# Mutating a minibinder against a Spirochaetota ribosomal subunit interface protein

The target is the ribosomal subunit interface protein from Spirochaetota, possibly a single domain of it.

Target sequence: METTINAVGFELDKDQSDLISKKLERIKYADDLIVDLLFRVKEDKKYIFDTTVNFRWGMTAHVSAEDYEFASGLNKLIDILDQKVKKEKDKIQKK

Starting binder sequence: SEEEEEFLRSIRRYLERYADDKADFLLENGEEVDEETLKRIFEDMMDYALMRAKREGSINPEVIAALLFIPKAILAKLVEKVERRRR

Computed backbone of the complex, before any changes:
């Protein structure tokens, strides 16, 4: 898959960037199912994370999470993302 | 110190809530609490705690030692909650 990581309205520091990359490894099992993954984070009092996933069969999924703490919001986002990818994978493989 | 104790209490309170929410998430999605899942949850707890410690400047040996034990104790409670409710 091709992965793009964007920060809007602020710059990611090294710890934040490394943590995003580390957490995205949790969905590496779906590398062959995903064409593009767009990961965005913006700071507006909270950290607001969103991810758009374009699957190989043409389906597009969008998930989001937010938190005042960067690592907490990221953890929430990755949990939701992983669950969404598993559900979509199951739909395709069970039909 | 009083500031360090408040910091650790704040971390503990957050991680206890996180663990409760995570246990509910695992039960709702029918997920097993296996070794890989526990390792990921522990790592998530540590990532949060360490990032806060860096941001708030509380990175001394006593605080770091406490940050290692707090997530472990809370993770054990998470496992007990999930196993009790799967019955």
């Amino acid at each position: 898959m091709e992965t793009t990581i964007n920060a809007v309205g602020f710059e990611l520091d090294k710890d934040q960037s490394d943590l995003i990359s580390k957490k995205l490894e949790r969905i590496k099992y779906a590398d062959d199912l995903i064409v593009d993954l767009l990961f965005r984070v913006k700071e507006d009092k909270k950290y607001i994370f969103d991810t758009t996933v374009n699957f190989r069969w043409g389906m597009t999924a969008h998930v989001s999470a937010e938190d005042y703490e960067f690592a907490s919001g990221l953890n929430k986002l990755i949990d939701i993302l992983d669950q969404k990818v598993k559900k979509e994978k199951d739909k395709i493989q069970k039909k | 110190s009083e500031e360090e104790e408040e910091f650790l209490r704040s971390i503990r309170r957050y991680l206890e809530r996180y663990a409760d929410d995570k246990a509910d998430f695992l039960l709702e999605n029918g997920e097993e609490v296996d070794e890989e899942t526990l390792k990921r949850i522990f790592e998530d707890m540590m990532d949060y705690a360490l990032m806060r410690a860096k941001r708030e400047g509380s990175i001394n040996p006593e605080v770091i030692a406490a940050l290692l034990f707090i997530p472990k104790a809370i993770l054990a409670k998470l496992v007990e909650k999930v196993e009790r409710r799967r019955r």

All structures and binding effects reported here are computed, and none comes from a measurement.

## Phenylalanine in place of Met51, lysine in place of Arg52

Once phenylalanine replaces the binder's Met51 and lysine replaces Arg52, the predicted interaction with the target is strengthened. Both sit on the binder's second helix. Phe51 lies against the same target residues as the methionine (Asp15, Gln16, Leu19, Phe70 and Ala71), and its rigid ring may fill this partly hydrophobic patch better. Lys52 forms a salt bridge with the target's Glu69, where the arginine only made packing contact. Either mutation could account for the gain, and the variant becomes the working design.

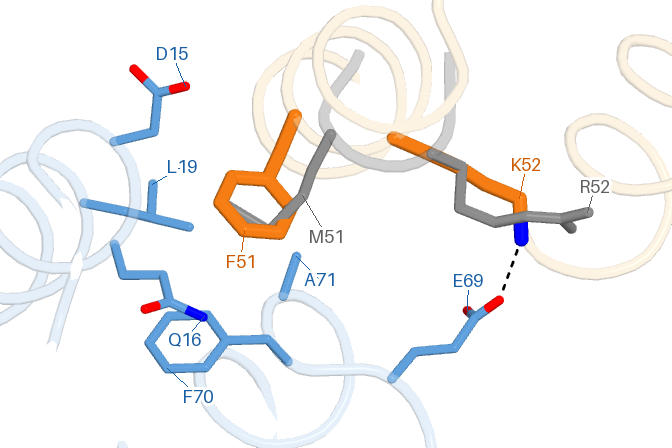
Phenylalanine in place of Met51 and lysine in place of Arg52, with old side chains gray, new ones orange, and the target's Asp15, Gln16, Leu19, Glu69, Phe70 and Ala71 blue. Dashes in these pictures mark polar contacts in a single prediction; the text counts only contacts that most of the models share.

## Methionine in place of Phe51, aspartate in place of Lys52

Predicted binding after methionine returns to position 51 and aspartate replaces Lys52 is far weaker, with no reliable bound structure. The starting binder accommodates Met51, so suspicion falls on Asp52, which puts a negative charge where lysine paired with the target's Glu69. The working design stays.

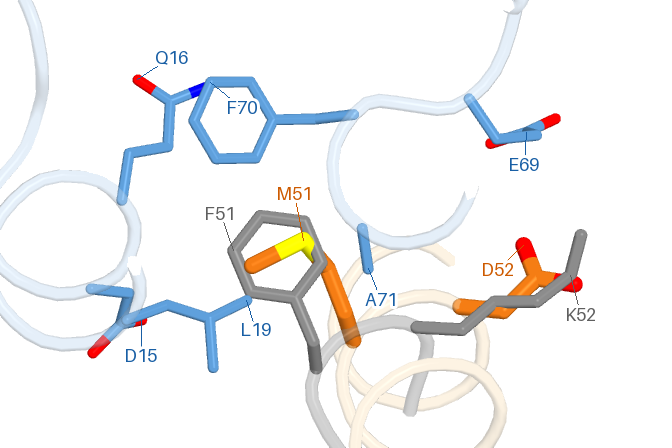
Methionine in place of Phe51 and aspartate in place of Lys52, with the target's Leu19, Glu69, Phe70 and nearby residues.

## Glutamine in place of Tyr14

I'd call glutamine in place of Tyr14 about neutral for predicted binding. The tyrosine, on the binder's first helix, rests against the target's Ser72 and hydrogen-bonds to it, while glutamine only grazes the target's Glu69. The Ser72 contact seems dispensable, but the mutation is not adopted.

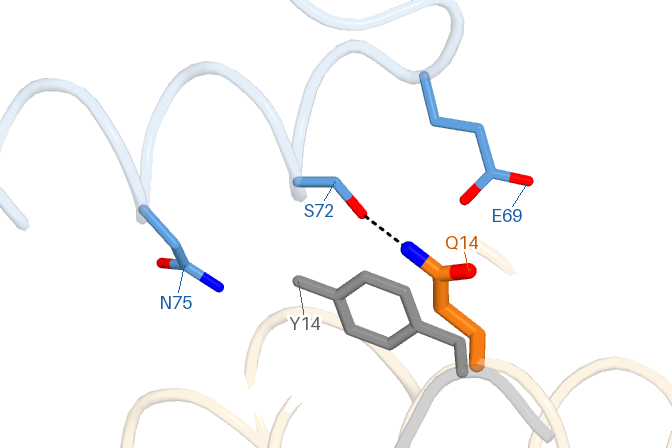
Glutamine in place of Tyr14, with the target's Glu69, Ser72 and Asn75.

## Histidine in place of Tyr48

Histidine in place of Tyr48 renders the binder less potent in the prediction. From the second helix, tyrosine hydrogen-bonds to the target's Glu69 and lies across Glu69, Ala71 and Ser72. Histidine keeps only the Ala71 and Ser72 contacts, and the binder's Lys54 loses its salt bridge to the target's Asp15. A small polar ring may cover this surface poorly, and new contacts from the first helix do not compensate. Tyr48 stays.

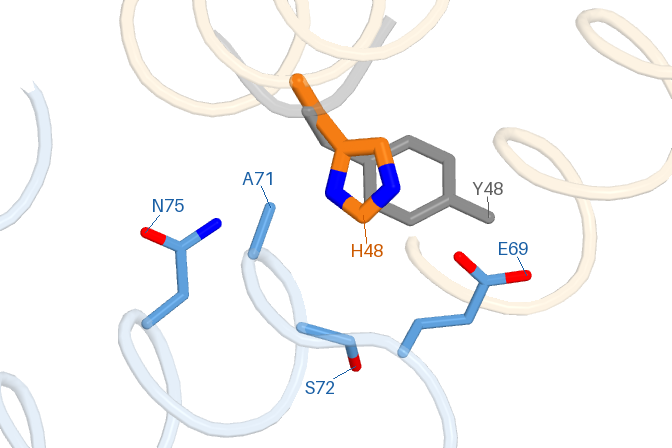
Histidine in place of Tyr48, with the target's Glu69, Ala71, Ser72 and Asn75.

## Methionine in place of Asp44, lysine in place of Arg55

With methionine in place of Asp44 and lysine in place of Arg55, the modelled interaction loses a great deal of strength, and the binder has no dependable placement. On the second helix, Asp44 pairs with the target's Lys23 and Arg26, and Arg55 with its Asp13. Lysine keeps the charge at 55 while methionine erases it at 44, making the latter the likelier cause. Neither is kept.

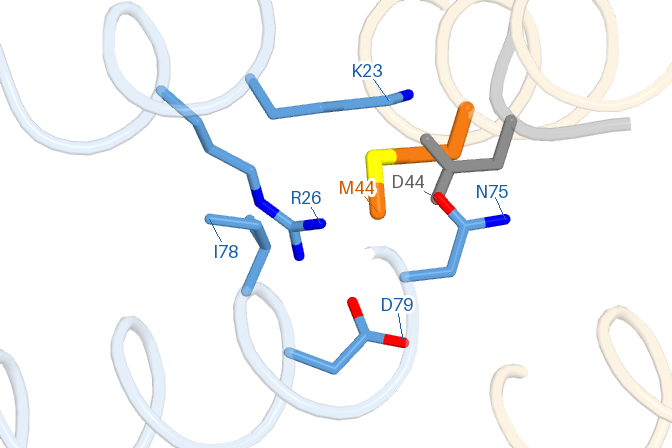
Methionine in place of Asp44, with the target's Lys23, Arg26, Asn75, Ile78 and Asp79.

## Histidine in place of Phe25

For histidine in place of Phe25, the predicted call is no real difference. The first-helix phenylalanine leans on the target's Gln83, which histidine hardly reaches, so this contact probably contributes little. The working design is unchanged.

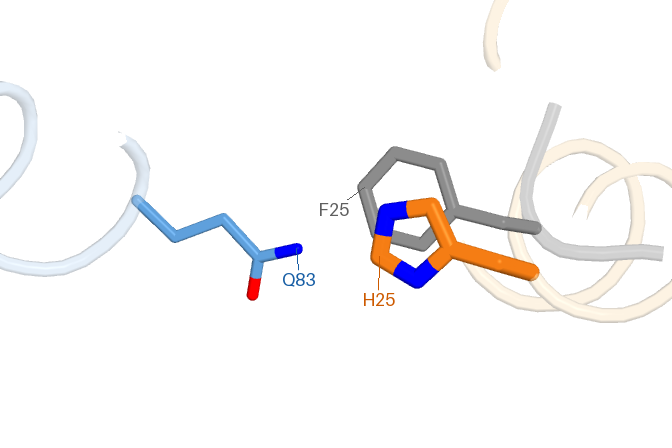
Histidine in place of Phe25, with the target's Gln83.

## Glycine in place of Asp44, isoleucine in place of Tyr48

Once glycine replaces Asp44 and isoleucine replaces Tyr48, the predicted interaction is severely undermined, and no trustworthy complex emerges. Glycine cannot make the salt bridges to the target's Lys23 and Arg26 and tends to destabilize helices. Isoleucine lacks the hydroxyl that reached the target's Glu69. This variant cannot separate those effects, and it is discarded.

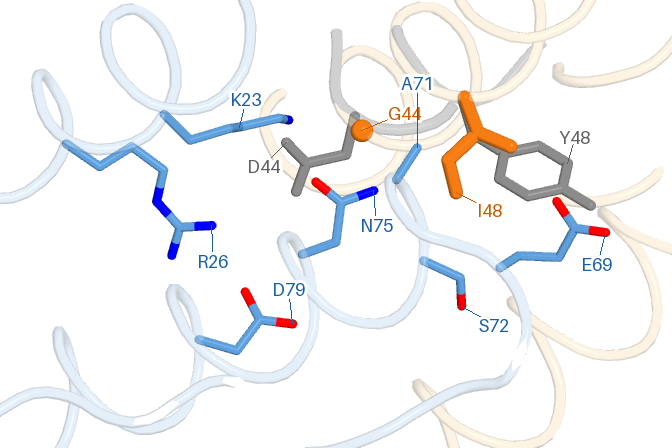
Glycine in place of Asp44 and isoleucine in place of Tyr48, with the target's Lys23, Arg26, Glu69, Ser72 and nearby residues.

## Isoleucine in place of Tyr48, leucine in place of Lys54

Computed binding after isoleucine replaces Tyr48 and leucine replaces Lys54 is about the same. Ile48 still covers the target's Ala71 and Ser72 but leaves Glu69, and Leu54 gives up the salt bridge to the target's Asp15. The binder's Tyr14, Tyr18 and Phe25 pick up contacts that may offset these losses.

The hydrogen bond from position 48 thus appears optional, which points to Gly44 as the main problem in the previous variant. Histidine loses the same bond and fares worse, perhaps because it is more polar than isoleucine. The working design stays.

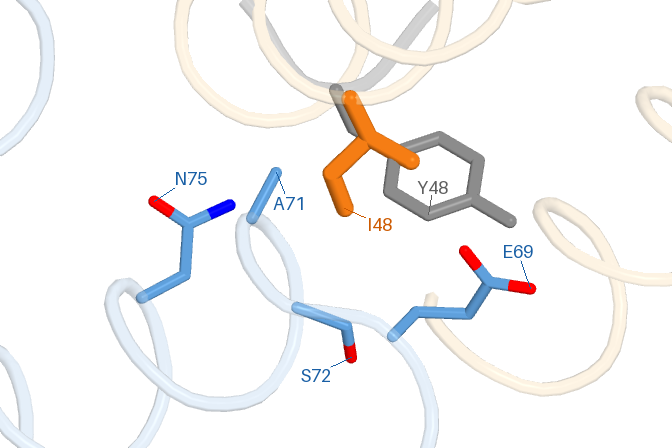
Isoleucine in place of Tyr48, with the target's Glu69, Ala71, Ser72 and Asn75.

## Histidine in place of Arg40

I'd call histidine in place of Arg40 a predicted winner for binding the target. The second-helix arginine holds a positive charge close to the target's Arg26 and Lys86. Histidine, mostly uncharged at neutral pH, still rests against Arg26, so relief of repulsion is a plausible explanation. The binder's Asp44 also regains a backbone hydrogen bond with the target's Asn75, though its Glu43 lets go of the target's Lys22. His40 joins the working design.

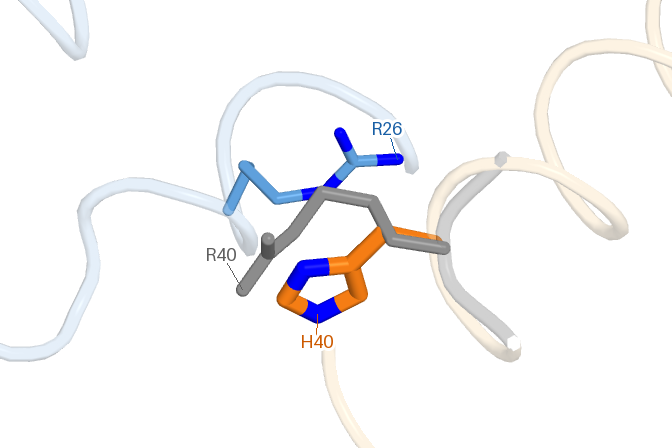
Histidine in place of Arg40, with the target's Arg26.

## Glutamate in place of Tyr14, arginine in place of Asp44

Glutamate in place of Tyr14, together with arginine in place of Asp44, renders the binder far less potent in the model, with no credible docked arrangement. Glu14 replaces a ring that touched the target's Ser72, a contact that seemed dispensable earlier. Arg44 is more suspect, since it reverses the charge facing the target's Lys23 and Arg26. Both are dropped.

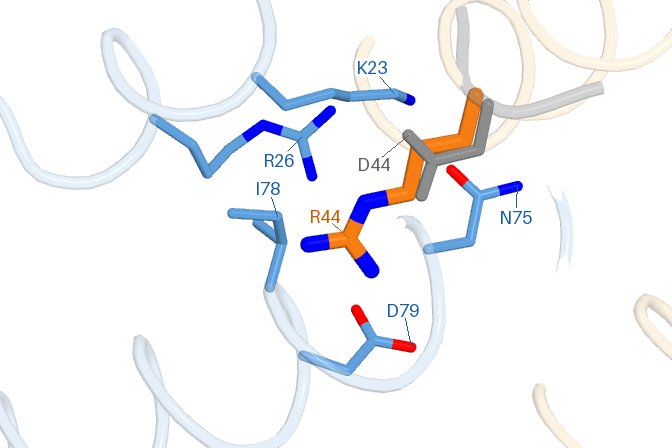
Arginine in place of Asp44, with the variant laid onto the earlier design's pose beside the target's Lys23, Arg26, Asn75, Ile78 and Asp79.

## Asparagine in place of Phe51

The variant with asparagine in place of Phe51 loses much predicted strength against the working design. Of the patch under the ring, asparagine touches only the target's Ala71, leaving Asp15, Gln16, Leu19 and Phe70. The binder's Tyr48 also slips off Ala71. This lone mutation suggests that position 51 needs a sizeable hydrophobic side chain, and Phe51 stays.

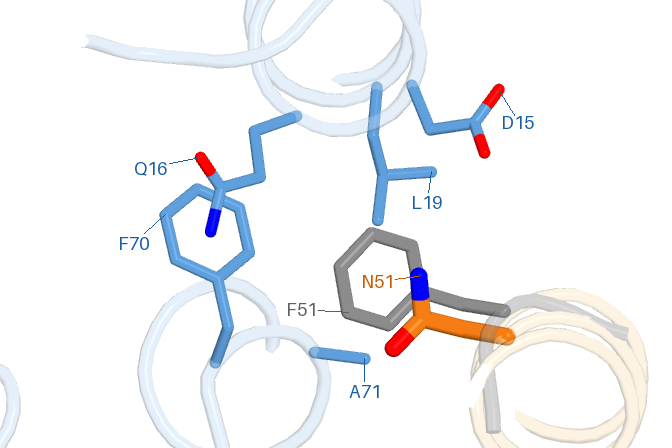
Asparagine in place of Phe51, with the target's Asp15, Gln16, Leu19, Phe70 and Ala71.

## Lysine in place of Tyr18, alanine in place of Pro71

For lysine in place of Tyr18 with alanine in place of Pro71, the predicted call is better. The contacts do not explain it. On the first helix, Tyr18 skims the target's Asp79, and Lys18 skims its similarly charged Lys76. Binder position 71, in the third helix, makes no lasting target contact with either residue. Removing a proline may steady that helix, but neither mutation is tested alone. Both are carried forward.

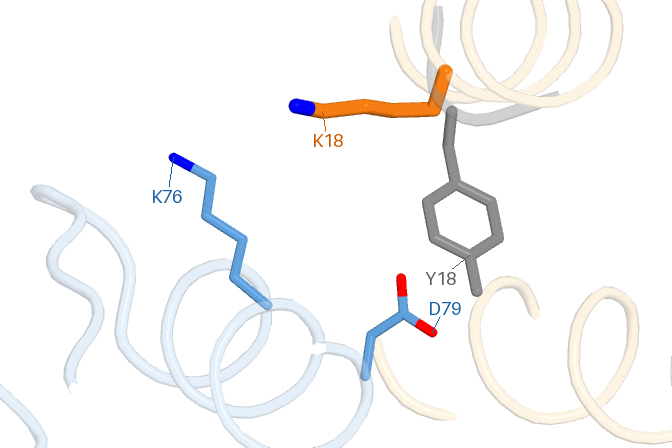
Lysine in place of Tyr18, with the target's Lys76 and Asp79.

## Leucine in place of Phe25

Once leucine replaces Phe25, the computed interaction is strengthened. By now the phenylalanine has no consistent contact with the target, and leucine has none either. Elsewhere, the binder's Glu43 gains a salt bridge to the target's Arg26, while its Asp47 loses packing against the target's Lys22. The benefit is presumably indirect, perhaps through how the binder's helices settle together. Leu25 enters the working design.

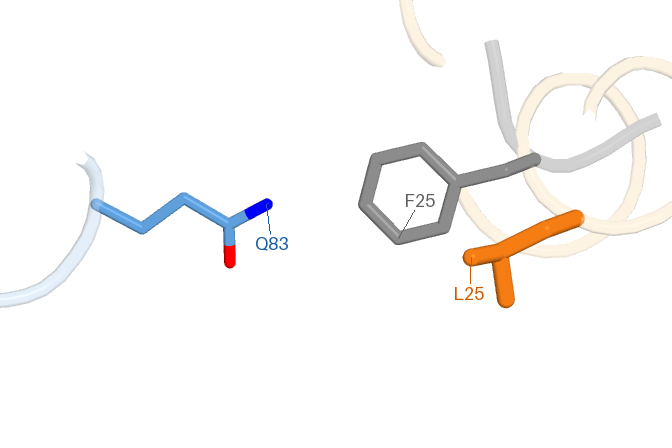
Leucine in place of Phe25, with the target's Gln83.

## Glutamine in place of Tyr14, phenylalanine in place of Leu15

Predicted binding after glutamine replaces Tyr14 and phenylalanine replaces Leu15 is weaker. Gln14 gives up the hydrogen bond to the target's Ser72, which the binder's Lys18 takes over. Binder position 15 stays off the target, so any harm from the larger ring would likely arise within the binder. The pair is not kept.

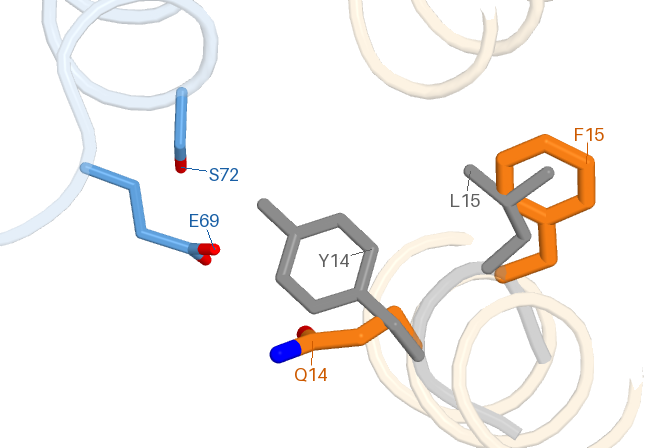
Glutamine in place of Tyr14 and phenylalanine in place of Leu15, with the target's Glu69 and Ser72.

## Glutamine in place of Tyr14, with Leu15 retained

I'd call glutamine in place of Tyr14, alone on the present working design, roughly neutral for predicted binding. Again the binder's Lys18 takes over the bond to the target's Ser72, and Gln14 just brushes the target's Glu69. The comparison implicates Phe15 in the previous loss. Tyr14 is retained.

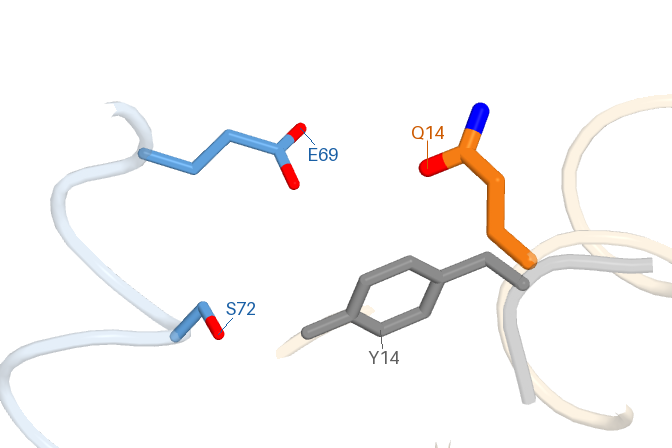
Glutamine in place of Tyr14, with the target's Glu69 and Ser72.

## Methionine in place of Lys22, aspartate in place of Phe69

Methionine in place of the binder's Lys22, with aspartate in place of its Phe69, renders it less potent in the prediction. The first-helix lysine's salt bridge to the target's Asp79 disappears, and the binder's Asp44 now lies near that like charge. Binder position 69, in the third helix, has no stable target contact, but trading a hydrophobic ring for a charge could disturb the fold. Either may contribute, and neither is adopted.

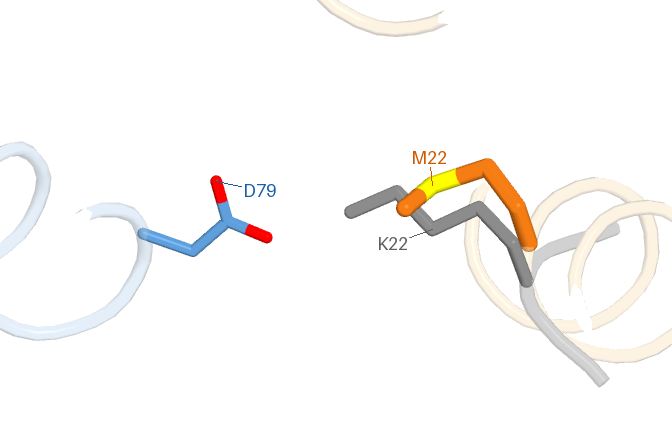
Methionine in place of the binder's Lys22, with the target's Asp79.

## Asparagine in place of Glu36, tryptophan in place of Phe51

With asparagine in place of Glu36 and tryptophan in place of Phe51, the modelled interaction loses strength against the working design. Asn36, on the second helix, cannot keep the salt bridge to the target's Lys86. Trp51 touches the same target residues as phenylalanine, so its extra bulk reaches nothing new. The cost could come from the lost charge pair or from crowding, and the variant is set aside.

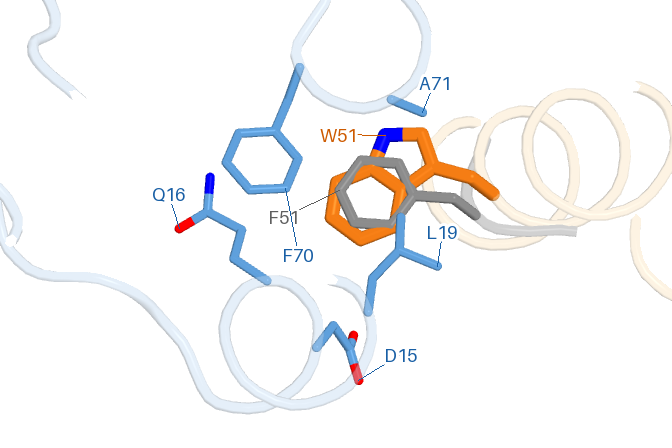
Tryptophan in place of Phe51, with the target's Asp15, Gln16, Leu19, Phe70 and Ala71.

## Tyrosine in place of His40, tryptophan in place of Tyr48

For tyrosine in place of His40 with tryptophan in place of Tyr48, the predicted call is far worse. Tyr40 still lies against the target's Arg26, and Trp48 preserves the hydrogen bond to its Glu69 and the packing on Glu69, Ala71 and Ser72. The contacts leave the drop unexplained, although both rings are larger and may fit less comfortably. The working design stays.

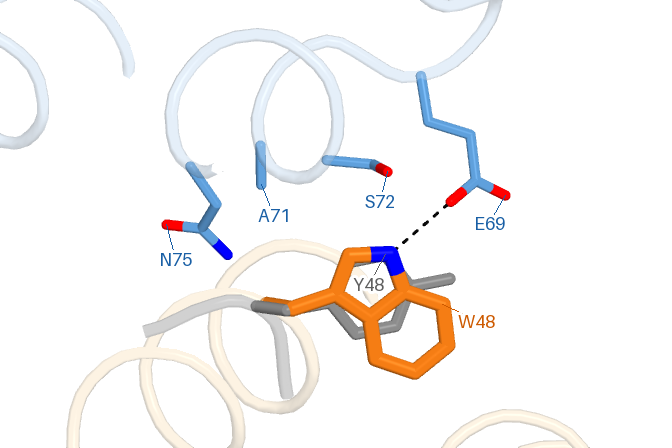
Tryptophan in place of Tyr48, with the target's Glu69, Ala71, Ser72 and Asn75.

## Asparagine in place of Glu43 and of Arg55

Once asparagine replaces both Glu43 and Arg55, the predicted interaction is badly undermined. Glu43 paired with the target's Arg26, and Arg55 with its Asp13. The short, neutral replacements only graze the target's Lys23 and Asp15, respectively. Losing salt bridges at separate points along the second helix probably explains the drop, though their shares are unknown. Neither mutation is kept.

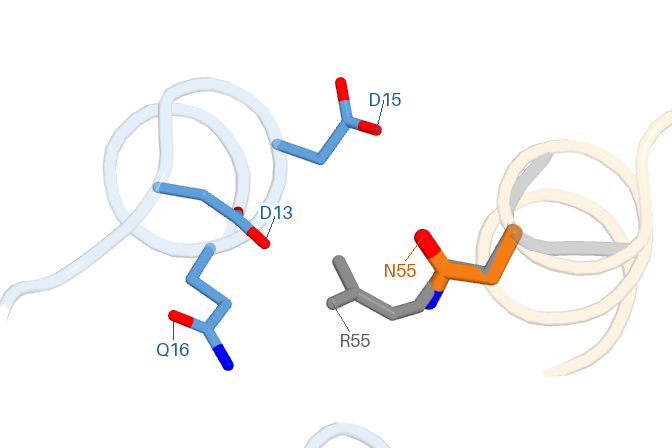
Asparagine in place of Arg55, with the target's Asp13, Asp15 and Gln16.

## The final design and what the target wants

The best design is the one completed by leucine in place of Phe25. It differs from the start by Lys18, Leu25, His40, Phe51, Lys52 and Ala71. Its predicted binding is far better than the starting binder's, and its interface is modelled with confidence.

Final binder sequence: SEEEEEFLRSIRRYLERKADDKADLLLENGEEVDEETLKHIFEDMMDYALFKAKREGSINPEVIAALLFIAKAILAKLVEKVERRRR

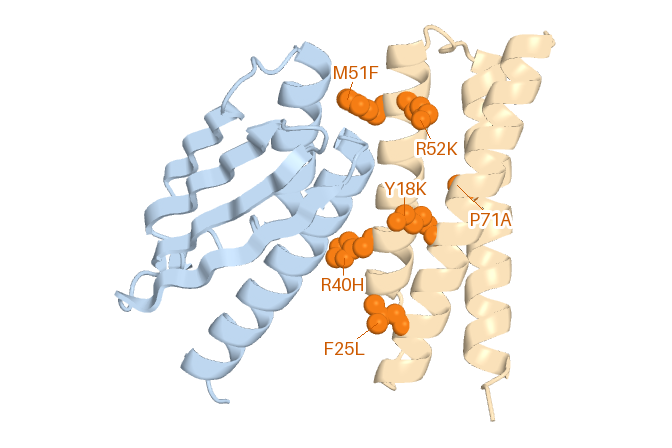
The whole final complex, with the target pale blue, the binder pale orange and the side chains that differ from the start as orange spheres.

The predictions favor an interface carried by the binder's second helix, with a hydrophobic anchor between charge pairs. Position 51 wants a substantial nonpolar side chain against the target's Leu19, Phe70 and Ala71, with phenylalanine the best supported. Tyrosine at 48 suits the target's Glu69, Ala71 and Ser72, and isoleucine is tolerated there alongside Leu54.

Facing the target's Lys22, Lys23, Arg26 and Lys86, the predictions favor the acidic set of Glu36, Glu43, Asp44 and Asp47, with histidine rather than arginine at 40. Every variant that replaces Asp44 loses its reliable placement, although each also carries a second mutation. The target's Glu69, Asp13 and Asp79 are matched by positive residues at binder positions 52, 55 and 22. Binder position 14 is more forgiving, and leucine is preferred at 25 despite making no steady contact.

The predictions argue against small polar residues at 51, histidine at 48, phenylalanine at 15, and removing or reversing the paired charges at 44 and 52. They also give no reason to enlarge the rings at 40, 48 or 51, though that evidence comes only from combined mutations.